The target is thioredoxin-dependent peroxiredoxin.

Target sequence: MAVAIDQPVADFEAPATNGQTVSLAGLKGKQVVIYFYPKDSTPGCTTQGQGFRDQLDAFKAANTEVFGVSRDSLKSHENFKAKQAFTFELISDKEEALCQLFDVIKLKKLYGKEYMGVDRSTFLIDKHGVLRQEWRGVKVPGHVDAVLAAAEALNKA

Starting minibinder: DDYFYKNFKDYDEYRRIYDKLYKEVRKAYYRVKLKDKKSFKEFAKLMKEIYKKFKKYFSEKEFDELVFEIVEELMQ

The predicted pose of the binder on its target:
């Protein structure tokens, strides 16, 4: 069953960089930002990741963990993380389990062509595992600041 | 499979080839000025010609996905 605002998110477990396995159950007690992006090492995805990296201390001060998710391999993720000096972990979703749970695979149509791809999306989950905000169809400029503001507001609530 | 390691000797080669692709797509994007069916057809024709230059590095599916990503970014 796909996620819904103000509903518990179904538990998941997924492989991540730095030899980690990330589970939602293991994150209870902290807010969680999970952002989905199409592909490692492309300009938009690099800019988005750099934004989260640059604000990570502020997210942590708001009791918030940040994870990026794409369908790339862990090997690709380790290279991307190292090249960009990301200080948060990247989750590998090769089998699309998380993409399906968060319903982020969408039909994209541009200049008369179509493909099924990851719609750039971000989700804010509270310390109890409940989805409180989502951003879909994300445009990168200004997005990280908006997510941080939401995480800070949620933490004060 | 991670196409990065399948088709490139290292990250620097990937970056150089990606930057060349980006320049070609950006040039076509601004030349065509995507707005109607005619411009979509013209852009698609240019993308087929550009693909011929990059098919050593990308499958057609990978190329199409990268072009979609580049065009989405240019439209922001």
């Amino acid at each position: 069953m796909a996620v819904a605002i103000d509903q518990p998110v179904a538990d998941f477990e997924a492989p991540a960089t730095n030899g980690q396995t990330v589970s939602l159950a293991g994150l209870k007690g902290k807010q969680v930002v999970i952002y989905f992006y199409p592909k490692d090492s492309t300009p938009g995805c690099t800019t988005q990741g750099q934004g989260f990296r640059d604000q990570l201390d502020a997210f942590k001060a708001a009791n918030t963990e940040v994870f990026g998710v794409s369908r790339d391999s862990l090997k690709s993720h380790e290279n991307f993380k190292a090249k960009q000096a990301f200080t948060f972990e990247l989750i590998s979703d090769k089998e699309e389990a998380l993409c399906q749970l968060f319903d982020v695979i969408k039909l994209k149509k541009l200049y008369g062509k179509e493909y099924m791809g990851v719609d750039r999306s971000t989700f804010l989950i509270d310390k109890h595992g409940v989805l409180r905000q989502e951003w879909r169809g994300v445009k990168v400029p200004g997005h990280v600041d908006a997510v941080l503001a939401a995480a800070e507001a949620l933490n004060k609530a | 499979d991670d196409y990065f390691y399948k088709n490139f000797k290292d990250y620097d080669e990937y970056r150089r080839i990606y930057d060349k692709l980006y320049k070609e797509v950006r040039k076509a994007y601004y030349r065509v000025k995507l707005k109607d069916k005619k411009s979509f057809k013209e852009f698609a024709k240019l993308m087929k010609e550009i693909y011929k230059k990059f098919k050593k590095y990308f499958s057609e599916k990978e190329f199409d996905e990268l072009v979609f990503e580049i065009v989405e970014e240019l439209m922001q």

All structures and binding outcomes here are computational predictions, and none has been measured.

Trial 1 incorporates E65M+F68W, which is predicted to leave affinity about the same. On the binder's third helix, F68 lies across the target's K108 to Y111 stretch and Y115. Tryptophan keeps K108, L110 and Y115 of that patch, while methionine at 65 trades target Y115 for K39. Another large aromatic at 68 seems acceptable, but the starting design remains the incumbent.

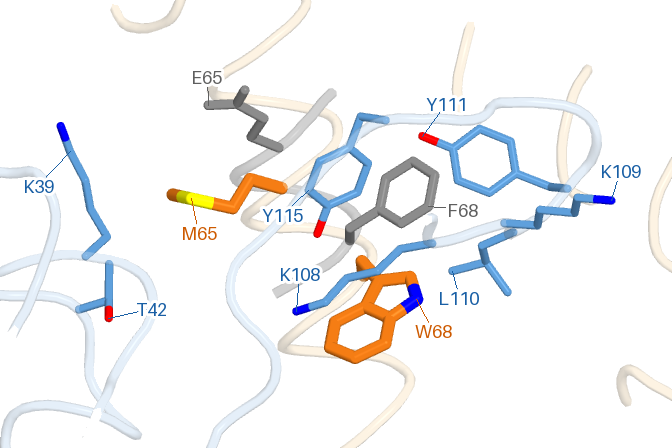
F68W and E65M, with old side chains gray, new ones orange and target residues, including K39, K108, L110 and Y115, blue. In every panel, a dashed line is a polar contact in that particular model; the text follows the consensus of the predictions, so the two can differ.

In trial 2, D64E+V71I probably leaves the binder holding the target about as tightly. Both changes are conservative and lie on helix 3. The longer acid preserves the salt bridge to target K113, and isoleucine stays against target L110 while losing Y111. Neither is kept.

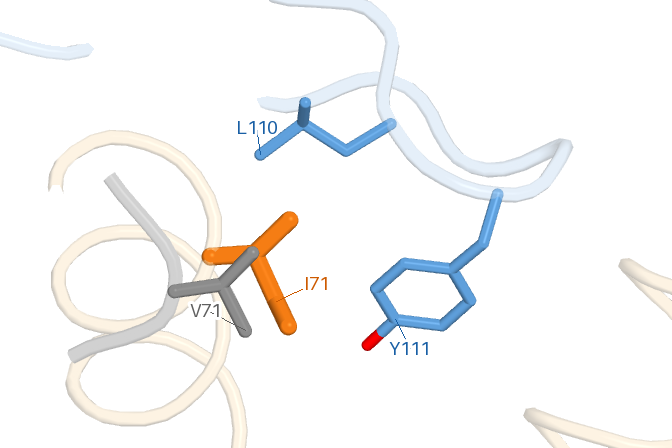
V71I beside target L110 and Y111.

For the Y18L+V67A variant of trial 3, predicted binding improves. On helix 1, Y18 rests on target P43, whereas leucine meets S41 of the same loop, and binder Y11 picks up target N79. On helix 3, alanine at 67 gives up most of valine's contact with target Y111. A smaller residue at 18 may fit the loop better, though the changes are not separated. This becomes the incumbent.

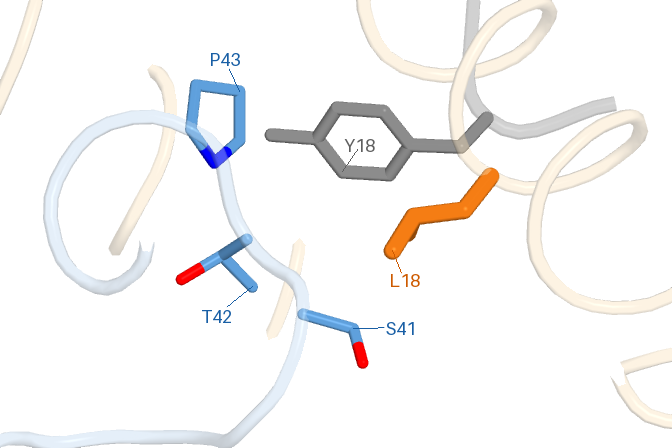
Y18L beside target S41, T42 and P43.

Incorporating Y22F+D64E in trial 4 is expected to reduce affinity. Phenylalanine at 22, on helix 1, touches target T42 and P43 as tyrosine does, and E64 still pairs with target K113. Elsewhere, despite some gains, binder F43 and V71 lose target Y111 and binder F68 loses target K108. The cost may be indirect, since the changed residues' own contacts do not explain it.

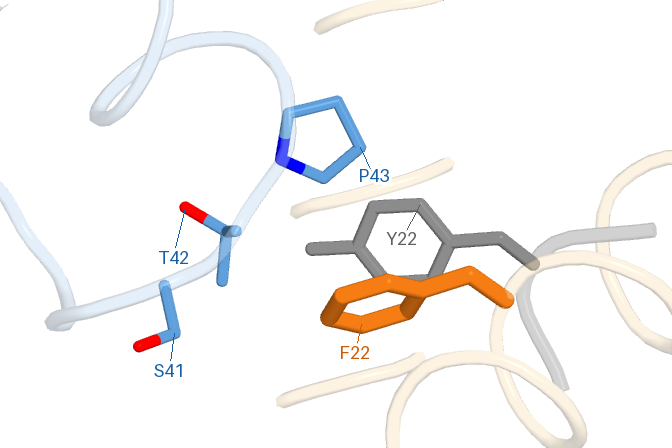
Y22F with target S41, T42 and P43.

Trial 5, D2R+F68Q, probably leaves the binder far more weakly bound. Arginine forfeits the hydrogen bond from D2, in the binder's N-terminal loop, to target S73. Glutamine at 68 still reaches target K108, L110 and Y115, but no longer K109, Y111 or K113. A polar amide is plausibly a poor substitute for a ring against leucine, tyrosine and lysine's aliphatic stem, although D2R may share the blame.

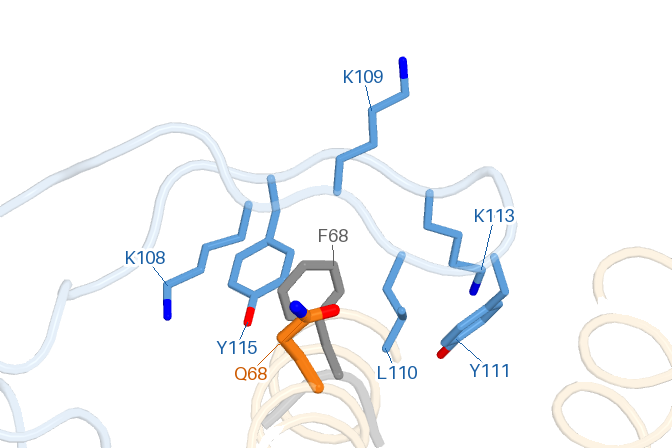
F68Q among target K108 to Y111, K113 and Y115.

With E65F+V71Y, trial 6, modelled binding deteriorates. Phenylalanine at 65 keeps target Y115 and adds P38 and K39, while tyrosine at 71 keeps target L110 and drops Y111. Binder F40 also leaves target Y111, and binder L66 leaves target K39. The added bulk may unsettle neighboring side chains enough to outweigh the new contacts.

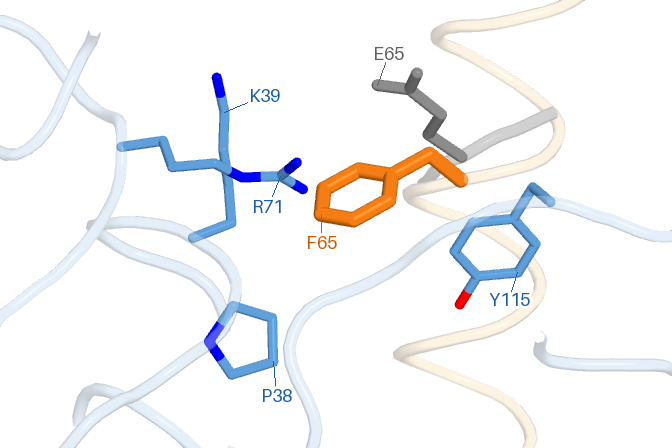
E65F near target P38, K39, R71 and Y115.

Trial 7 introduces L34W+F68E, which is predicted to reduce affinity sharply. In the incumbent, the binder's loop residue L34 touches target Y111, and F68 covers the surrounding hairpin. The variant cannot be placed reliably on the target, so there are no new contacts to read. Burying a carboxylate at 68 is a likely penalty even with lysines nearby, but the tryptophan could contribute.

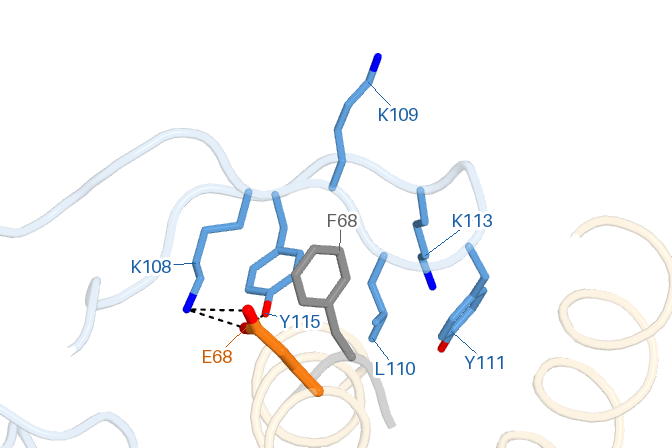
F68E with target K108 to Y111, K113 and Y115.

In trial 8, F4Y+L18F probably loosens the binder's hold. Residue 4, in the N-terminal loop, moves from target K39 to S76. Phenylalanine at 18 shifts from target S41 to T42 and P43, and binder Y11 loses target N79. This undoes part of trial 3, suggesting that a ring at 18 seats helix 1 less well.

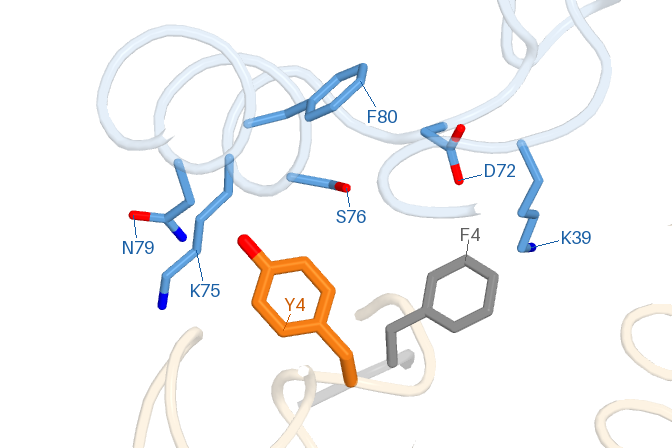
F4Y near target K39, D72, K75 and S76.

For Y22M+F40L, trial 9, computed binding persists essentially unchanged. Methionine at 22 retains target P43 but not T42, and leucine at 40, on helix 2, takes over phenylalanine's contact with target Y111. Neither position appears to need a ring, and losing the Y22 hydroxyl now looks an unlikely explanation for trial 4. The incumbent stands.

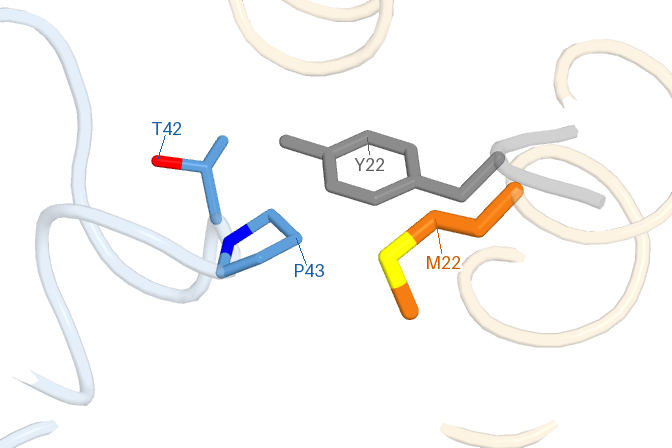
Y22M beside target T42 and P43.

Incorporating D2Q+Y11Q in trial 10 is expected to lower affinity. Y11, on helix 1, hydrogen-bonds to target S41 and lies against N79 and K83 of a target helix, whereas glutamine keeps only N79. Tyrosine's length and hydroxyl seem suited to spanning loop and helix. However, D2Q also removes the hydrogen bond to target S73, so the cost cannot be assigned to either alone.

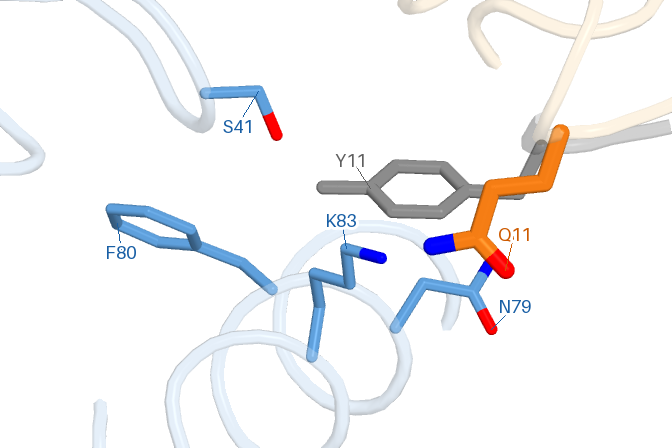
Y11Q with target S41, N79, F80 and K83.

Trial 11, Y11N+L18Y, probably leaves the binder attached less tightly. Asparagine hydrogen-bonds to target N79 but falls short of S41 and K83. The restored tyrosine at 18 leaves target S41 for T42 and P43, as phenylalanine does. The result fits both earlier suspicions, that 11 needs reach and that 18 is better without a ring.

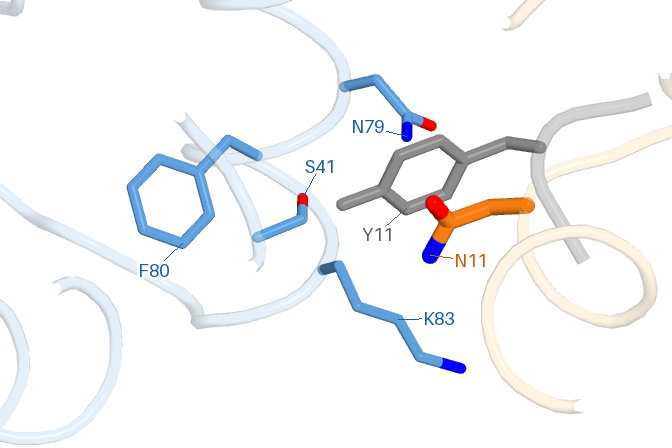
Y11N with target S41, N79, F80 and K83.

For the Y3E+K6L variant in trial 12, predicted binding holds about steady. Binder Y3 only grazes target K39, glutamate finds no lasting partner, and residue 6 stays off the target as either lysine or leucine. There seems little to lose at these loop positions, and neither change is adopted.

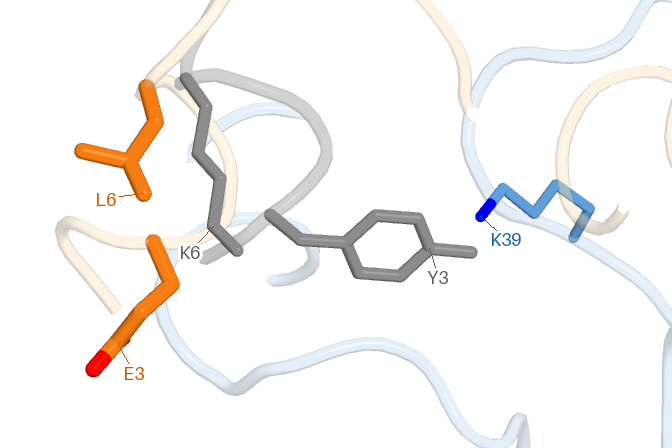
Y3E and K6L with target K39.

Trial 13 brings in D12Y+Q76V, which is computed to reduce affinity. On helix 1, D12 merely brushes target K83, and tyrosine does not engage the target. At the binder's C terminus, valine meets target K139 as glutamine does. Removing polar groups near lysines might matter, but the contacts offer no clear explanation.

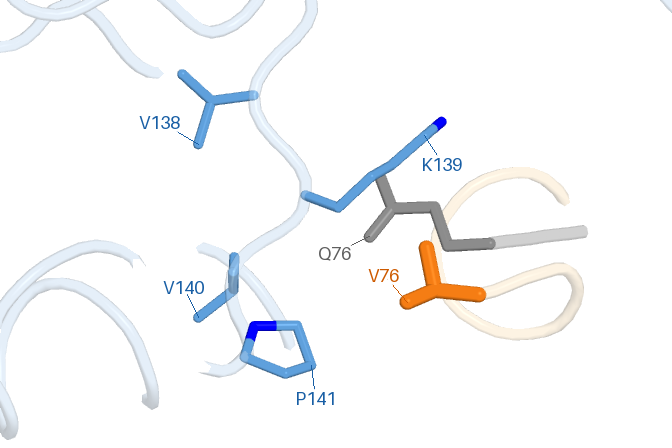
Q76V beside target V138, K139, V140 and P141.

In trial 14, F40N+A67V probably leaves binding about as tight as before. Asparagine at 40 still touches target Y111, and valine at 67 regains that ring as binder V71 loses it. Position 40 thus seems to tolerate even a polar residue. The harmless return of valine hints that Y18L matters more in trial 3, without isolating it. The incumbent keeps F40 and A67.

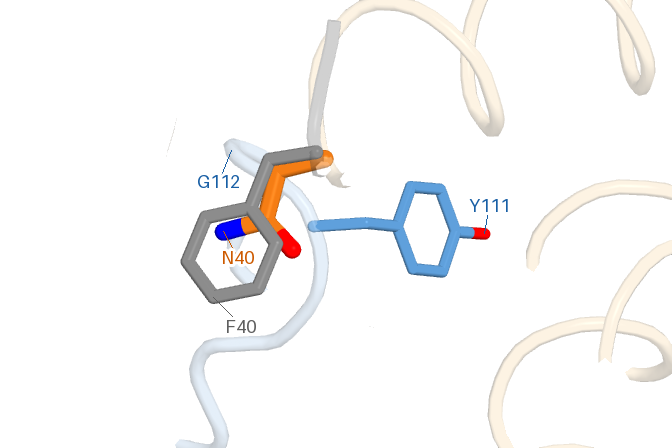
F40N beside target Y111 and G112.

With F4E+L18T in trial 15, modelled binding is little changed. Glutamate at 4 leaves target K39 to hydrogen-bond with target S73 and touch S76, but it also sits against the like charge of target D72. Threonine at 18 lets go of target S41, while binder Y3 and Y5 gain target K75 and N79, respectively. Gains and losses may cancel, and the incumbent stays.

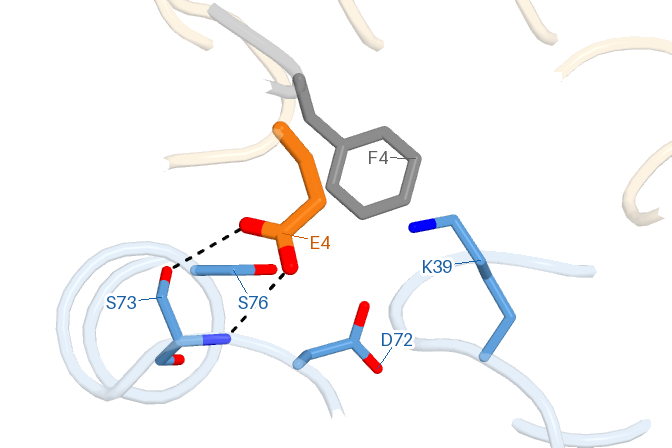
F4E among target K39, D72, S73 and S76.

Incorporating E69I+I70L in trial 16 is predicted to boost affinity greatly. On helix 3, E69 touches target P38 and forms a salt bridge with target K108. Isoleucine gives up that bridge and settles against target P38, K39 and T42. Next door, I70 makes no consistent contact, whereas leucine, branching farther from the backbone, reaches target T42 and P43. Hydrogen bonds also appear from binder Y3, E65 and E73 to the target's K39, Y115 and C45 backbone, respectively. Nonpolar side chains plausibly fit the loop's prolines and threonine methyl and help seat the polar groups around them, though neither change can take sole credit. Both are kept.

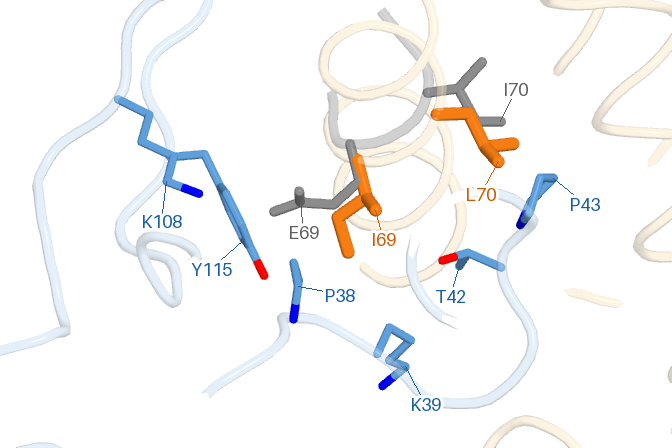
E69I and I70L with target P38, K39, T42, P43, K108 and Y115.

The best design overall carries Y18L+V67A+E69I+I70L. It is predicted to bind far better than the start, with a confidently modelled interface.

Final sequence: DDYFYKNFKDYDEYRRILDKLYKEVRKAYYRVKLKDKKSFKEFAKLMKEIYKKFKKYFSEKEFDELAFILVEELMQ

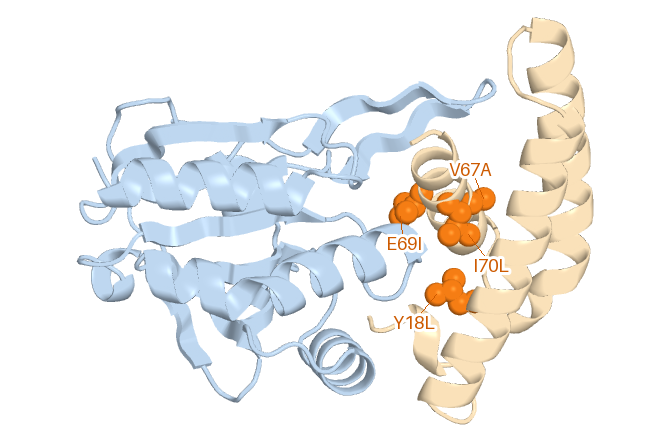
The final complex, with the target pale blue, the binder pale orange and side chains that differ from the start as orange spheres.

The predictions favor a binder whose third helix covers both the target's P38 to C45 loop and its K108 to Y115 hairpin. Against the loop, they favor aliphatic side chains at binder positions 69 and 70, with leucine at 18. Against the hairpin, they favor an aromatic at binder 68, supported by V71 and M75, while binder L34, F40 and F43 gather around target Y111. Binder Y11 is worth keeping for its span from target S41 to N79 and K83, whereas positions 3, 6 and 40 look permissive.

Around this core, the modelled interface uses acids. Binder D64, E72 and E73 pair with target K113, K108 and R120, respectively, and E73 also hydrogen-bonds to the target backbone at G44 and C45. Binder D2 holds target S73. With the caution that every change was tested alongside another, the predictions argue against a polar or charged residue at 68, a short amide at 11, a ring at 18, replacing D2, and bulky aromatics at 65 and 71 together.